Interviewer: The target is OsmC, osmotically inducible protein C from Eubacteriales, with this sequence: MNSNLTVTADLINDKVRFSGTSRDNHEVIIDSIDGDGYTPLEIFLMSLATCSGMTLALLLRRMNKEVAELKVVASGERRTTPPSYFKSIHLIFELTSKDLQASEIEETIKLMEESMCPVWNMVKNNVDISSEYRITNSSL

The starting binder is an antibody Fv: VH: EVQLVQSGAEVKKPGSSVKVSCKASGYTLGFSVDHWVRQAPGQGLEWIGEIVIRFGLTKYNQKFKDRATLTVDKSTSTAYMELSSLRSEDTAVYYCARSIIIDFEYLELVWGQGTLVTVSS VL: DIQMTQSPSSVSASVGDRVTITCKASQSVGNELAWYQQKPGKSPKLLIYKEFGLRSGVPSRFSDSGSGTDFTLTISSLQPEDFATYFCQQELKGPWTFGGGTKVEIK

The two are predicted to dock like this:
Amino acid sequence: MNSNLTVTADLINDKVRFSGTSRDNHEVIIDSIDGDGYTPLEIFLMSLATCSGMTLALLLRRMNKEVAELKVVASGERRTTPPSYFKSIHLIFELTSKDLQASEIEETIKLMEESMCPVWNMVKNNVDISSEYRITNSSL
Amino acid sequence: EVQLVQSGAEVKKPGSSVKVSCKASGYTLGFSVDHWVRQAPGQGLEWIGEIVIRFGLTKYNQKFKDRATLTVDKSTSTAYMELSSLRSEDTAVYYCARSIIIDFEYLELVWGQGTLVTVSS
Amino acid sequence: DIQMTQSPSSVSASVGDRVTITCKASQSVGNELAWYQQKPGKSPKLLIYKEFGLRSGVPSRFSDSGSGTDFTLTISSLQPEDFATYFCQQELKGPWTFGGGTKVEIK
């Protein structure tokens, strides 16, 4: 297991546009809200959404449950005073599954918050995180 | 470090049942799946089935599904494998092996010491 | 079920020899293959989990190669403590399935 991660952020114009890279072949463009790229706060929300989504998919598949479709929506409310960080974030997990019961996804989300999702655990004591789920039964 | 301790050796008559326990000690947080594997004398390894400790969800090798029952006591992290209608060819060492997922990037696999089950008339 | 065919069934070799064990899956397992060492009277010991390489405490003389259906375990310089039976195992699809094993005997 490699426990160290490194990313590089390079300024690529005369304002604030950055190229973020990892492992030499993974690039994301990050810029101001009026620029041509994701903002840093959008990247943060995507980090939480994808970490929780990847964890959920992994656990459900290890439980032998169908995951035909999975969408995660993360919505953050910022403080109105500086620093304008997220005071709360709401996660919506939208799934298509033929065999997933409500109690199973509820317990899985609880486990993600408790321990299994690293990004959630990094921030849960500083940001009020809430969640909900929506299960669509796949075609029989 | 997680260690798995299995119950002791058993001698059984044909037609009876055996129940083997597998208890985890040490750090047990996270998501884990207990697998049961047997090894007949001089033979290879054969997977019997699995149980997800937190949820009690099971999956069986088709060969064993009518005779094997996997259960769990999640409060003690103890898994049980019961095999019924025993035959002489069920004589084997029975192992538990536990897959422990710490997070989505890390998995640990731990084996118990094995339990010899001898089926003879 | 995915069948794992392992060869050779046994090999006799001297200390210092290079030993190669092969494992073939009946259908692709991607990189989801593991190698175990088992000594008489002991439980299997995980040597290599393909995705994560060598396990902690496993000597560097053990290496693996391959992907898809064809996999190889290599011991670059056989040592007296390497006398054991070696198994491959897949867990990608269906039940866990194991190769039939390769007994490595020291001459």
């Amino acid at each position: 297991m490699n426990s160290n991660l490194t990313v590089t952020a390079d300024l690529i114009n005369d304002k604030v546009r950055f190229s973020g890279t990892s492992r030499d072949n993974h690039e994301v463009i990050i810029d101001s809200i009026d620029g041509d790229g994701y903002t840093p706060l959008e990247i943060f929300l995507m980090s939480l959404a994808t970490c929780s989504g990847m964890t959920l998919a992994l656990l459900l598949r290890r439980m032998n449950k169908e995951v035909a479709e999975l969408k995660v929506v993360a919505s953050g409310e910022r403080r109105t005073t500086p620093p304008s960080y997220f005071k709360s974030i709401h996660l919506i997990f939208e799934l298509t599954s033929k065999d997933l019961q409500a109690s199973e996804i509820e317990e899985t989300i609880k486990l993600m918050e408790e321990s299994m999702c690293p990004v959630w655990n990094m921030v849960k004591n500083n940001v009020d995180i809430s969640s909900e789920y929506r299960i669509t039964n796949s075609s029989l | 470090e997680v260690q798995l301790v299995q119950s002791g050796a058993e001698v059984k008559k044909p037609g009876s049942s055996v129940k083997v326990s597998c208890k985890a000690s040490g750090y047990t947080l996270g998501f884990s799946v207990d697998h049961w594997v047997r090894q007949a004398p001089g033979q290879g390894l054969e997977w019997i089935g699995e149980i997800v400790i937190r949820f009690g969800l099971t999956k069986y090798n088709q060969k064993f599904k009518d005779r094997a029952t996997l259960t769990v006591d999640k409060s003690t992290s103890t898994a049980y494998m019961e095999l019924s209608s025993l035959r002489s060819e069920d004589t084997a060492v029975y192992y538990c092996a536990r897959s422990i997922i710490i997070d989505f990037e890390y998995l640990e696999l731990v084996w118990g010491q094995g339990t010899l089950v001898t089926v003879s008339s | 079920d995915i069948q794992m065919t392992q060869s050779p069934s046994s090999v006799s070799a001297s200390v210092g020899d290079r030993v190669t064990i092969t494992c073939k899956a009946s259908q692709s397992v991607g990189n989801e293959l593991a190698w175990y060492q088992q000594k008489p009277g002991k439980s299997p010991k995980l040597l290599i989990y393909k995705e994560f390489g060598l396990r902690s405490g496993v000597p560097s003389r053990f290496s693996d190669s391959g992907s898809g259906t064809d996999f190889t375990l290599t011991i670059s310089s056989l040592q007296p403590e390497d006398f054991a039976t070696y198994f491959c195992q897949q867990e990608l699809k269906g039940p866990w399935t194991f190769g039939g094993g390769t007994k490595v005997e020291i001459k």

How does it sit?

Designer: Every structure and outcome here is computed rather than measured. H: and L: mark the binder's heavy and light chains, numbered sequentially, and unprefixed residues are the target's.

The heavy chain lies against a mostly helical surface. H:F31 in CDR-H1 nestles among L59, R62, M63, L111 and M116. In CDR-H2, H:V52, H:F55 and H:L57 surround M63, H:E50 hydrogen-bonds to N64, and H:R54 pairs with E107 and E114. CDR-H3 sets H:I101 against L58, R62 and M116, and reaches P118 and M1.

Interviewer: Does the H:F104Y, H:L109I mutant outperform the start at binding?

Designer: Yes, it is predicted to, and it becomes the baseline. In CDR-H3, H:F104 rests on P118, whereas tyrosine also reaches C51 and M54. Position H:109 has no steady contact either way. The hydroxyl-extended ring is the likelier contributor, though the swaps are not separated.

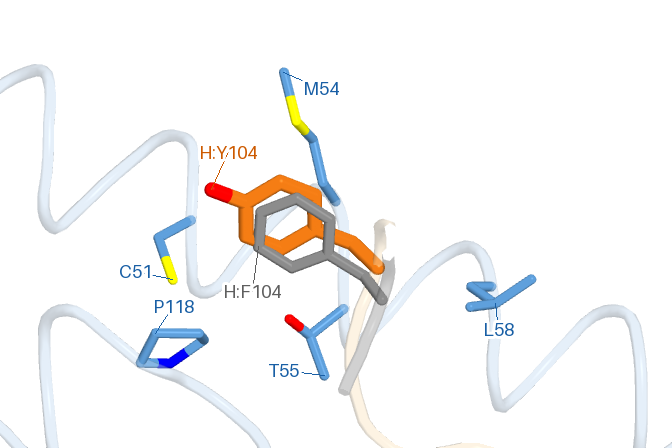
H:F104Y is shown with the old side chain gray, the new one orange, and target residues C51, M54, T55, L58 and P118 blue. In every panel, a dashed line is a polar contact in that particular model; the text follows the consensus of the predictions, so the two can differ.

Interviewer: Would H:G30P, H:S99L, H:Y106T and L:G94T strengthen the grip?

Designer: Yes, modelled binding strengthens, and all four carry forward. H:G30 only grazes L111, while proline sits against M116. Leucine at H:99 leans on R62, where serine has no lasting contact. H:106 still meets M1, L:94 stays off the target, and H:F31 loses L111. The added nonpolar packing may explain the gain.

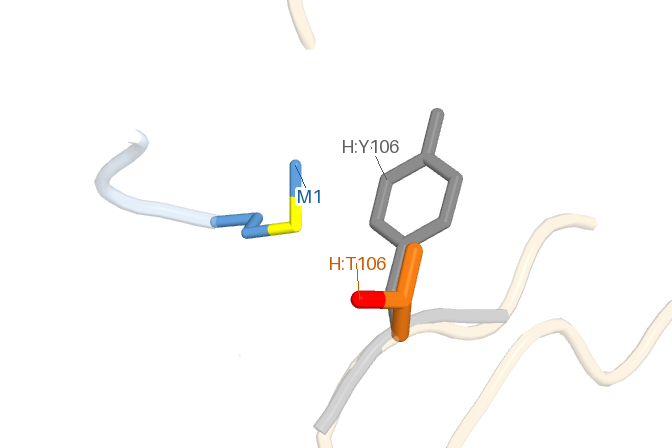
H:Y106T is shown beside target residue M1.

Interviewer: How would you describe the impact of H:F31V with H:F55K?

Designer: Strongly negative, most likely, so the baseline stays. There, H:F31 covers L59, R62, M63 and M116, and H:F55 covers M63, E104, E107 and L111. The mutant cannot be placed reliably, so its contacts are unknown. Trading these rings for a small side chain and a charged one plausibly undermines the hydrophobic center.

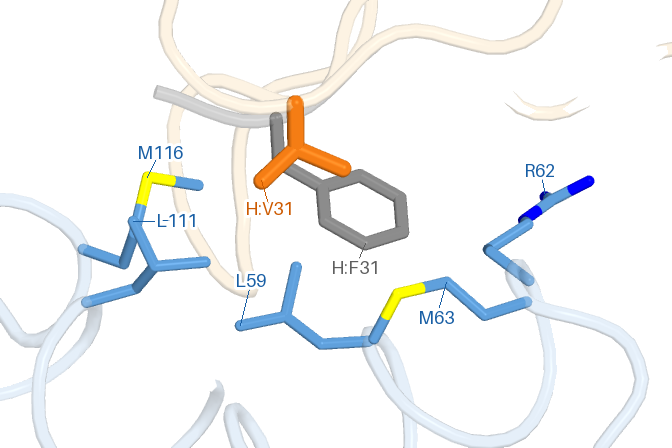
H:F31V is shown with target residues L59, R62, M63, L111 and M116.

Interviewer: True or false: H:D103M with L:E91Q would cost some binding.

Designer: True, binding is predicted to drop, and neither is kept. H:D103 rests on P118, but methionine merely brushes L58. In CDR-L3, neutral glutamine gives up the salt bridge from L:E91 to R62, and the hydrogen bond from L:Y49 to R62 goes too. Leaving that arginine with less polar support may be costly.

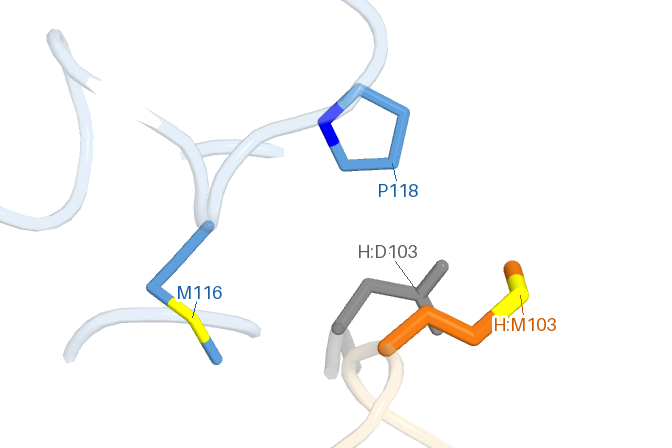
H:D103M is shown with target residues M116 and P118.

Interviewer: Does H:R54N with H:Y104G compromise binding relative to the baseline?

Designer: Yes, severely in the prediction. Asparagine loses the arginine's salt bridge to E107 and hardly reaches L111. Glycine makes a backbone hydrogen bond with M116, which H:D103 now also touches, but the tyrosine's packing against C51, M54 and P118 vanishes. The new contacts apparently cannot repay those losses.

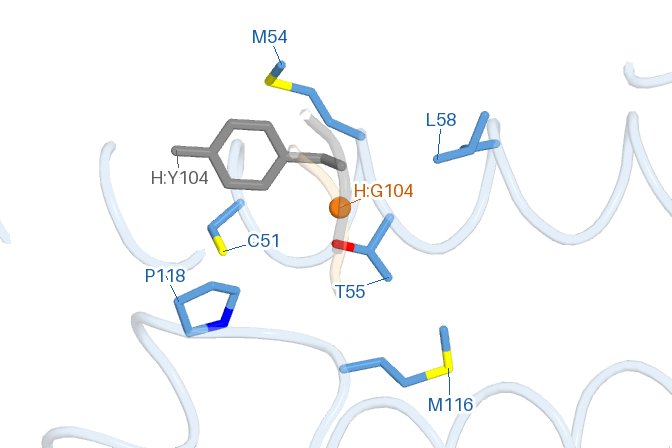
H:Y104G is shown with target residues including C51, M54, M116 and P118.

Interviewer: Does a mutant with H:L99E, H:I101Q, H:Y104S and H:T106I outperform the baseline?

Designer: No, it is expected to underperform badly. Glutamate turns packing against R62 into a salt bridge. Glutamine keeps L58 and hydrogen-bonds to R62, but loses L59 and M116. Serine trades the tyrosine's contacts for T55 and a backbone bond to M116. H:106 stays on M1, while L:E32 loses its bridge to R61. Polar bonds seem a poor substitute for covering this greasy surface.

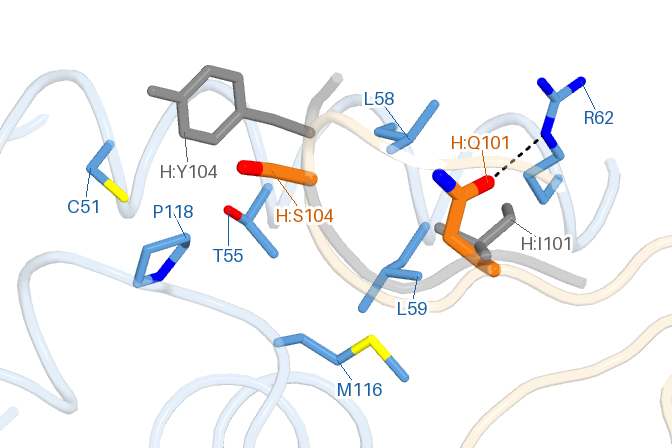
H:Y104S and H:I101Q are shown with target residues including T55, L58, R62 and M116.

Interviewer: Would H:F55Y with H:D103W tighten the hold?

Designer: No, the computed grip weakens. Tyrosine keeps M63 and E107 and hydrogen-bonds to T108, but leaves E104 and L111. Tryptophan touches P118, as aspartate does. Elsewhere, H:F31 regains L111 and H:R54 regains E114, while H:I101 loses L59 and H:T106 loses M1. These mixed changes don't clearly explain the decline.

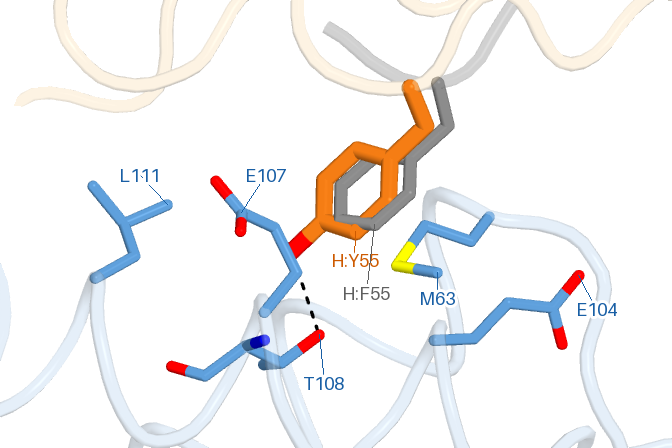
H:F55Y is shown with target residues M63, E104, E107, T108 and L111.

Interviewer: What impact do H:F31L, H:F55R, H:K59S and H:L99K have?

Designer: Most likely a very negative one, and no trustworthy pose emerges. In the baseline, both phenylalanines press on M63, H:L99 lies against R62, and H:K59 skims N64. Losing both rings is again a suspect, and lysine near R62 could add charge repulsion.

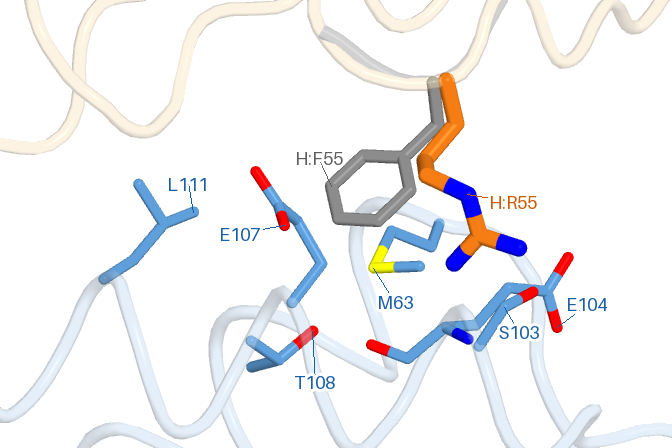
H:F55R is shown near target residues M63, E104, E107 and L111, with the mutant laid onto the baseline's pose.

Interviewer: True or false: H:L29S with L:Y49W would sacrifice some binding.

Designer: False; it gains predicted binding and becomes the baseline. Serine in CDR-H1 just brushes M116, where leucine has no steady contact, and neighboring H:P30 picks up L111. At framework position L:49, tryptophan loses the tyrosine's hydrogen bond to R62 and finds no stable replacement. CDR-H1 may settle better, but the contacts explain little.

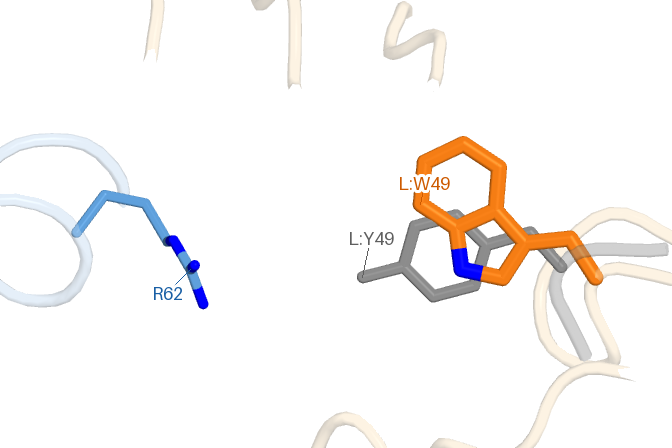
L:Y49W is shown with target residue R62.

Interviewer: Do H:S29T, H:H35T, H:V52I and H:I101M compromise binding?

Designer: Yes, modelled binding falls sharply, so they are dropped. Methionine at H:101 keeps L58, L59 and R62 but loses M116. H:29 loses its faint touch on M116, and H:P30 leaves L111. H:52 still meets M63, and H:35 has no steady contact before or after. Salt bridges form from H:R54 to E114 and from L:E51 to R61, yet reduced packing around M116 may matter more.

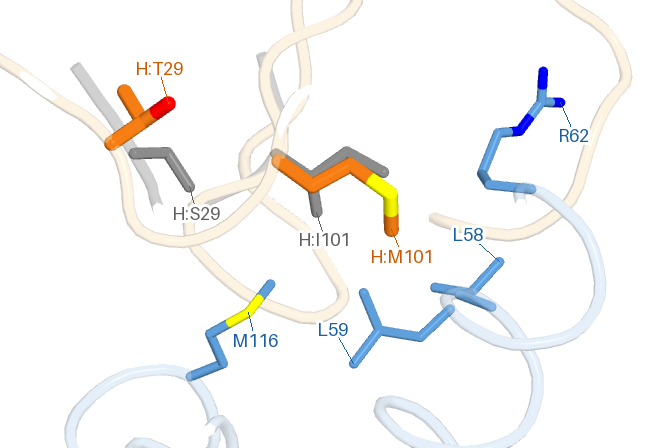
H:I101M and H:S29T are shown with target residues L58, L59, R62 and M116.

Interviewer: Does the H:L57M, H:Y104M mutant bind better than the baseline?

Designer: No, it is predicted to bind far worse. At H:57, methionine retains M63 and adds K65 and E104. At H:104, it keeps only M54, losing C51 and P118. A flexible chain probably spans that patch less well than a flat ring.

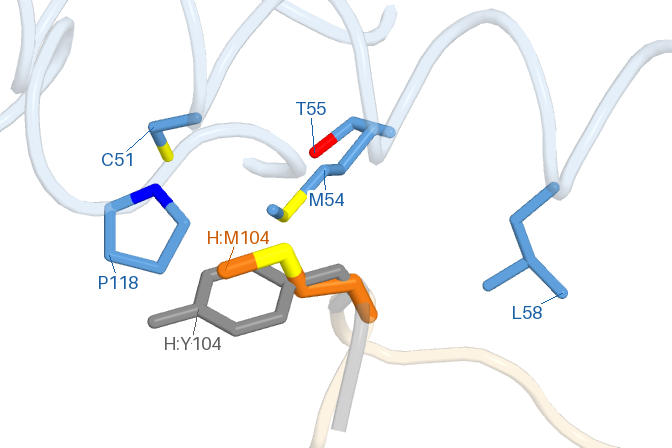
H:Y104M is shown with target residues C51, M54, T55, L58 and P118.

Interviewer: Would H:Y104P with H:T106R strengthen the grip?

Designer: No, the expected grip is weaker. Proline keeps P118 and meets T55, but misses C51 and M54. Arginine loses the threonine's contact with M1. Either loss could contribute.

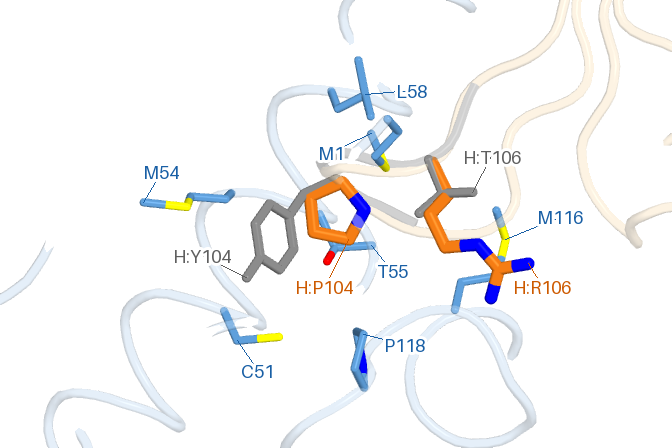
H:Y104P and H:T106R are shown with target residues including M1, C51, M54, T55 and P118.

Interviewer: How would you describe the effect of H:H35D with H:R54H?

Designer: Negligible, most likely, so the baseline stands. Histidine at H:54 replaces the salt bridge to E107 with a hydrogen bond and packing, keeps L111, and removes arginine's positive charge from beside K110. Those effects may balance. H:35 remains off the target, while H:K59 gains contact with N64 and L:E91 a backbone hydrogen bond with R61.

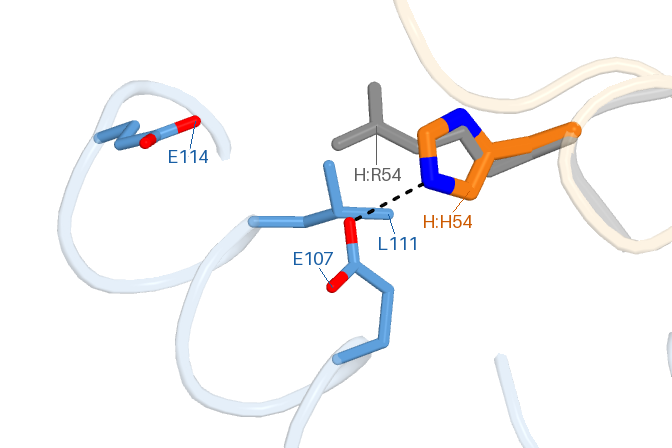
H:R54H is shown with target residues E107, L111 and E114.

Interviewer: True or false: H:D103L with H:Y104I would cost some binding.

Designer: True, and the predicted loss is large. Leucine leaves P118 and scarcely reaches L58. Isoleucine meets M54 and T55 but neither C51 nor P118. H:I101 also loses L59, although H:R54 gains a bridge to E114. Pulling both positions away from P118 is a plausible cause.

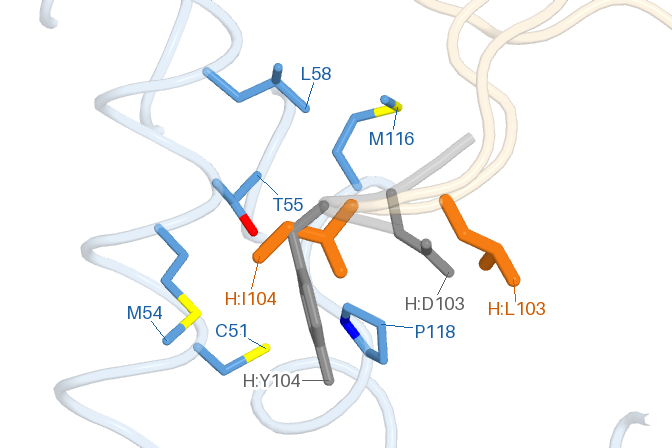
H:Y104I and H:D103L are shown with target residues including C51, M54, T55, L58 and P118.

Interviewer: Does H:L99M with H:Y104P compromise binding?

Designer: Yes, computed binding suffers. Methionine lies against R62 just as leucine does. Proline here touches M54 and T55, giving up C51 and P118, and H:I101 loses L58. That suggests the missing ring or an altered loop shape is responsible.

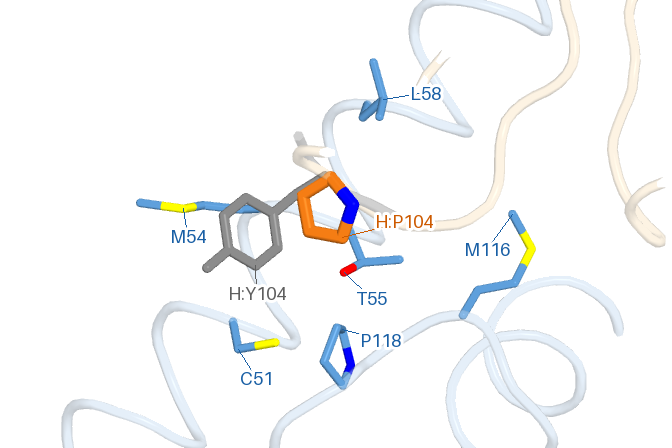
H:Y104P is shown with target residues including C51, M54, T55, L58 and P118.

Interviewer: Which design comes out best overall?

Designer: The one carrying H:L29S, H:G30P, H:S99L, H:F104Y, H:Y106T, H:L109I, L:Y49W and L:G94T. It is predicted to bind far better than the start, with a confidently modelled interface.

Its sequence is: VH: EVQLVQSGAEVKKPGSSVKVSCKASGYTSPFSVDHWVRQAPGQGLEWIGEIVIRFGLTKYNQKFKDRATLTVDKSTSTAYMELSSLRSEDTAVYYCARLIIIDYETLEIVWGQGTLVTVSS VL: DIQMTQSPSSVSASVGDRVTITCKASQSVGNELAWYQQKPGKSPKLLIWKEFGLRSGVPSRFSDSGSGTDFTLTISSLQPEDFATYFCQQELKTPWTFGGGTKVEIK

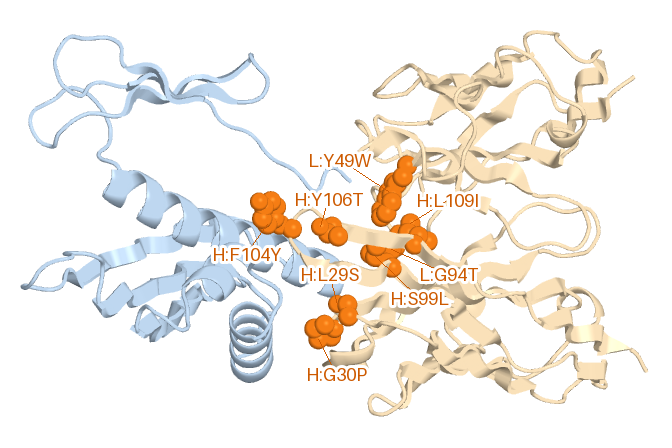
The final complex is shown with the target pale blue, the binder pale orange, and side chains that differ from the start as orange spheres.

Interviewer: What does this target want from a binder?

Designer: The predictions favor broad nonpolar coverage supported by charged partners, though the swaps come in groups, so each position's role is inferred. Tyrosine is preferred at H:104, where it alone among the residues tried spans C51, M54 and P118. Phenylalanines at H:31 and H:55 cover the patch around M63, isoleucine at H:101 links L58 and L59 with M116, and proline at H:30 and leucine at H:99 add packing.

Around that core, the favored designs keep aspartate at H:103 beside P118, and glutamates at L:32 and L:91 near R61 and R62. At H:54, arginine or histidine can engage E107. The predictions argue against removing the aromatic rings, loosening contact with M116 or P118, and trading hydrophobic packing for extra hydrogen bonds or salt bridges.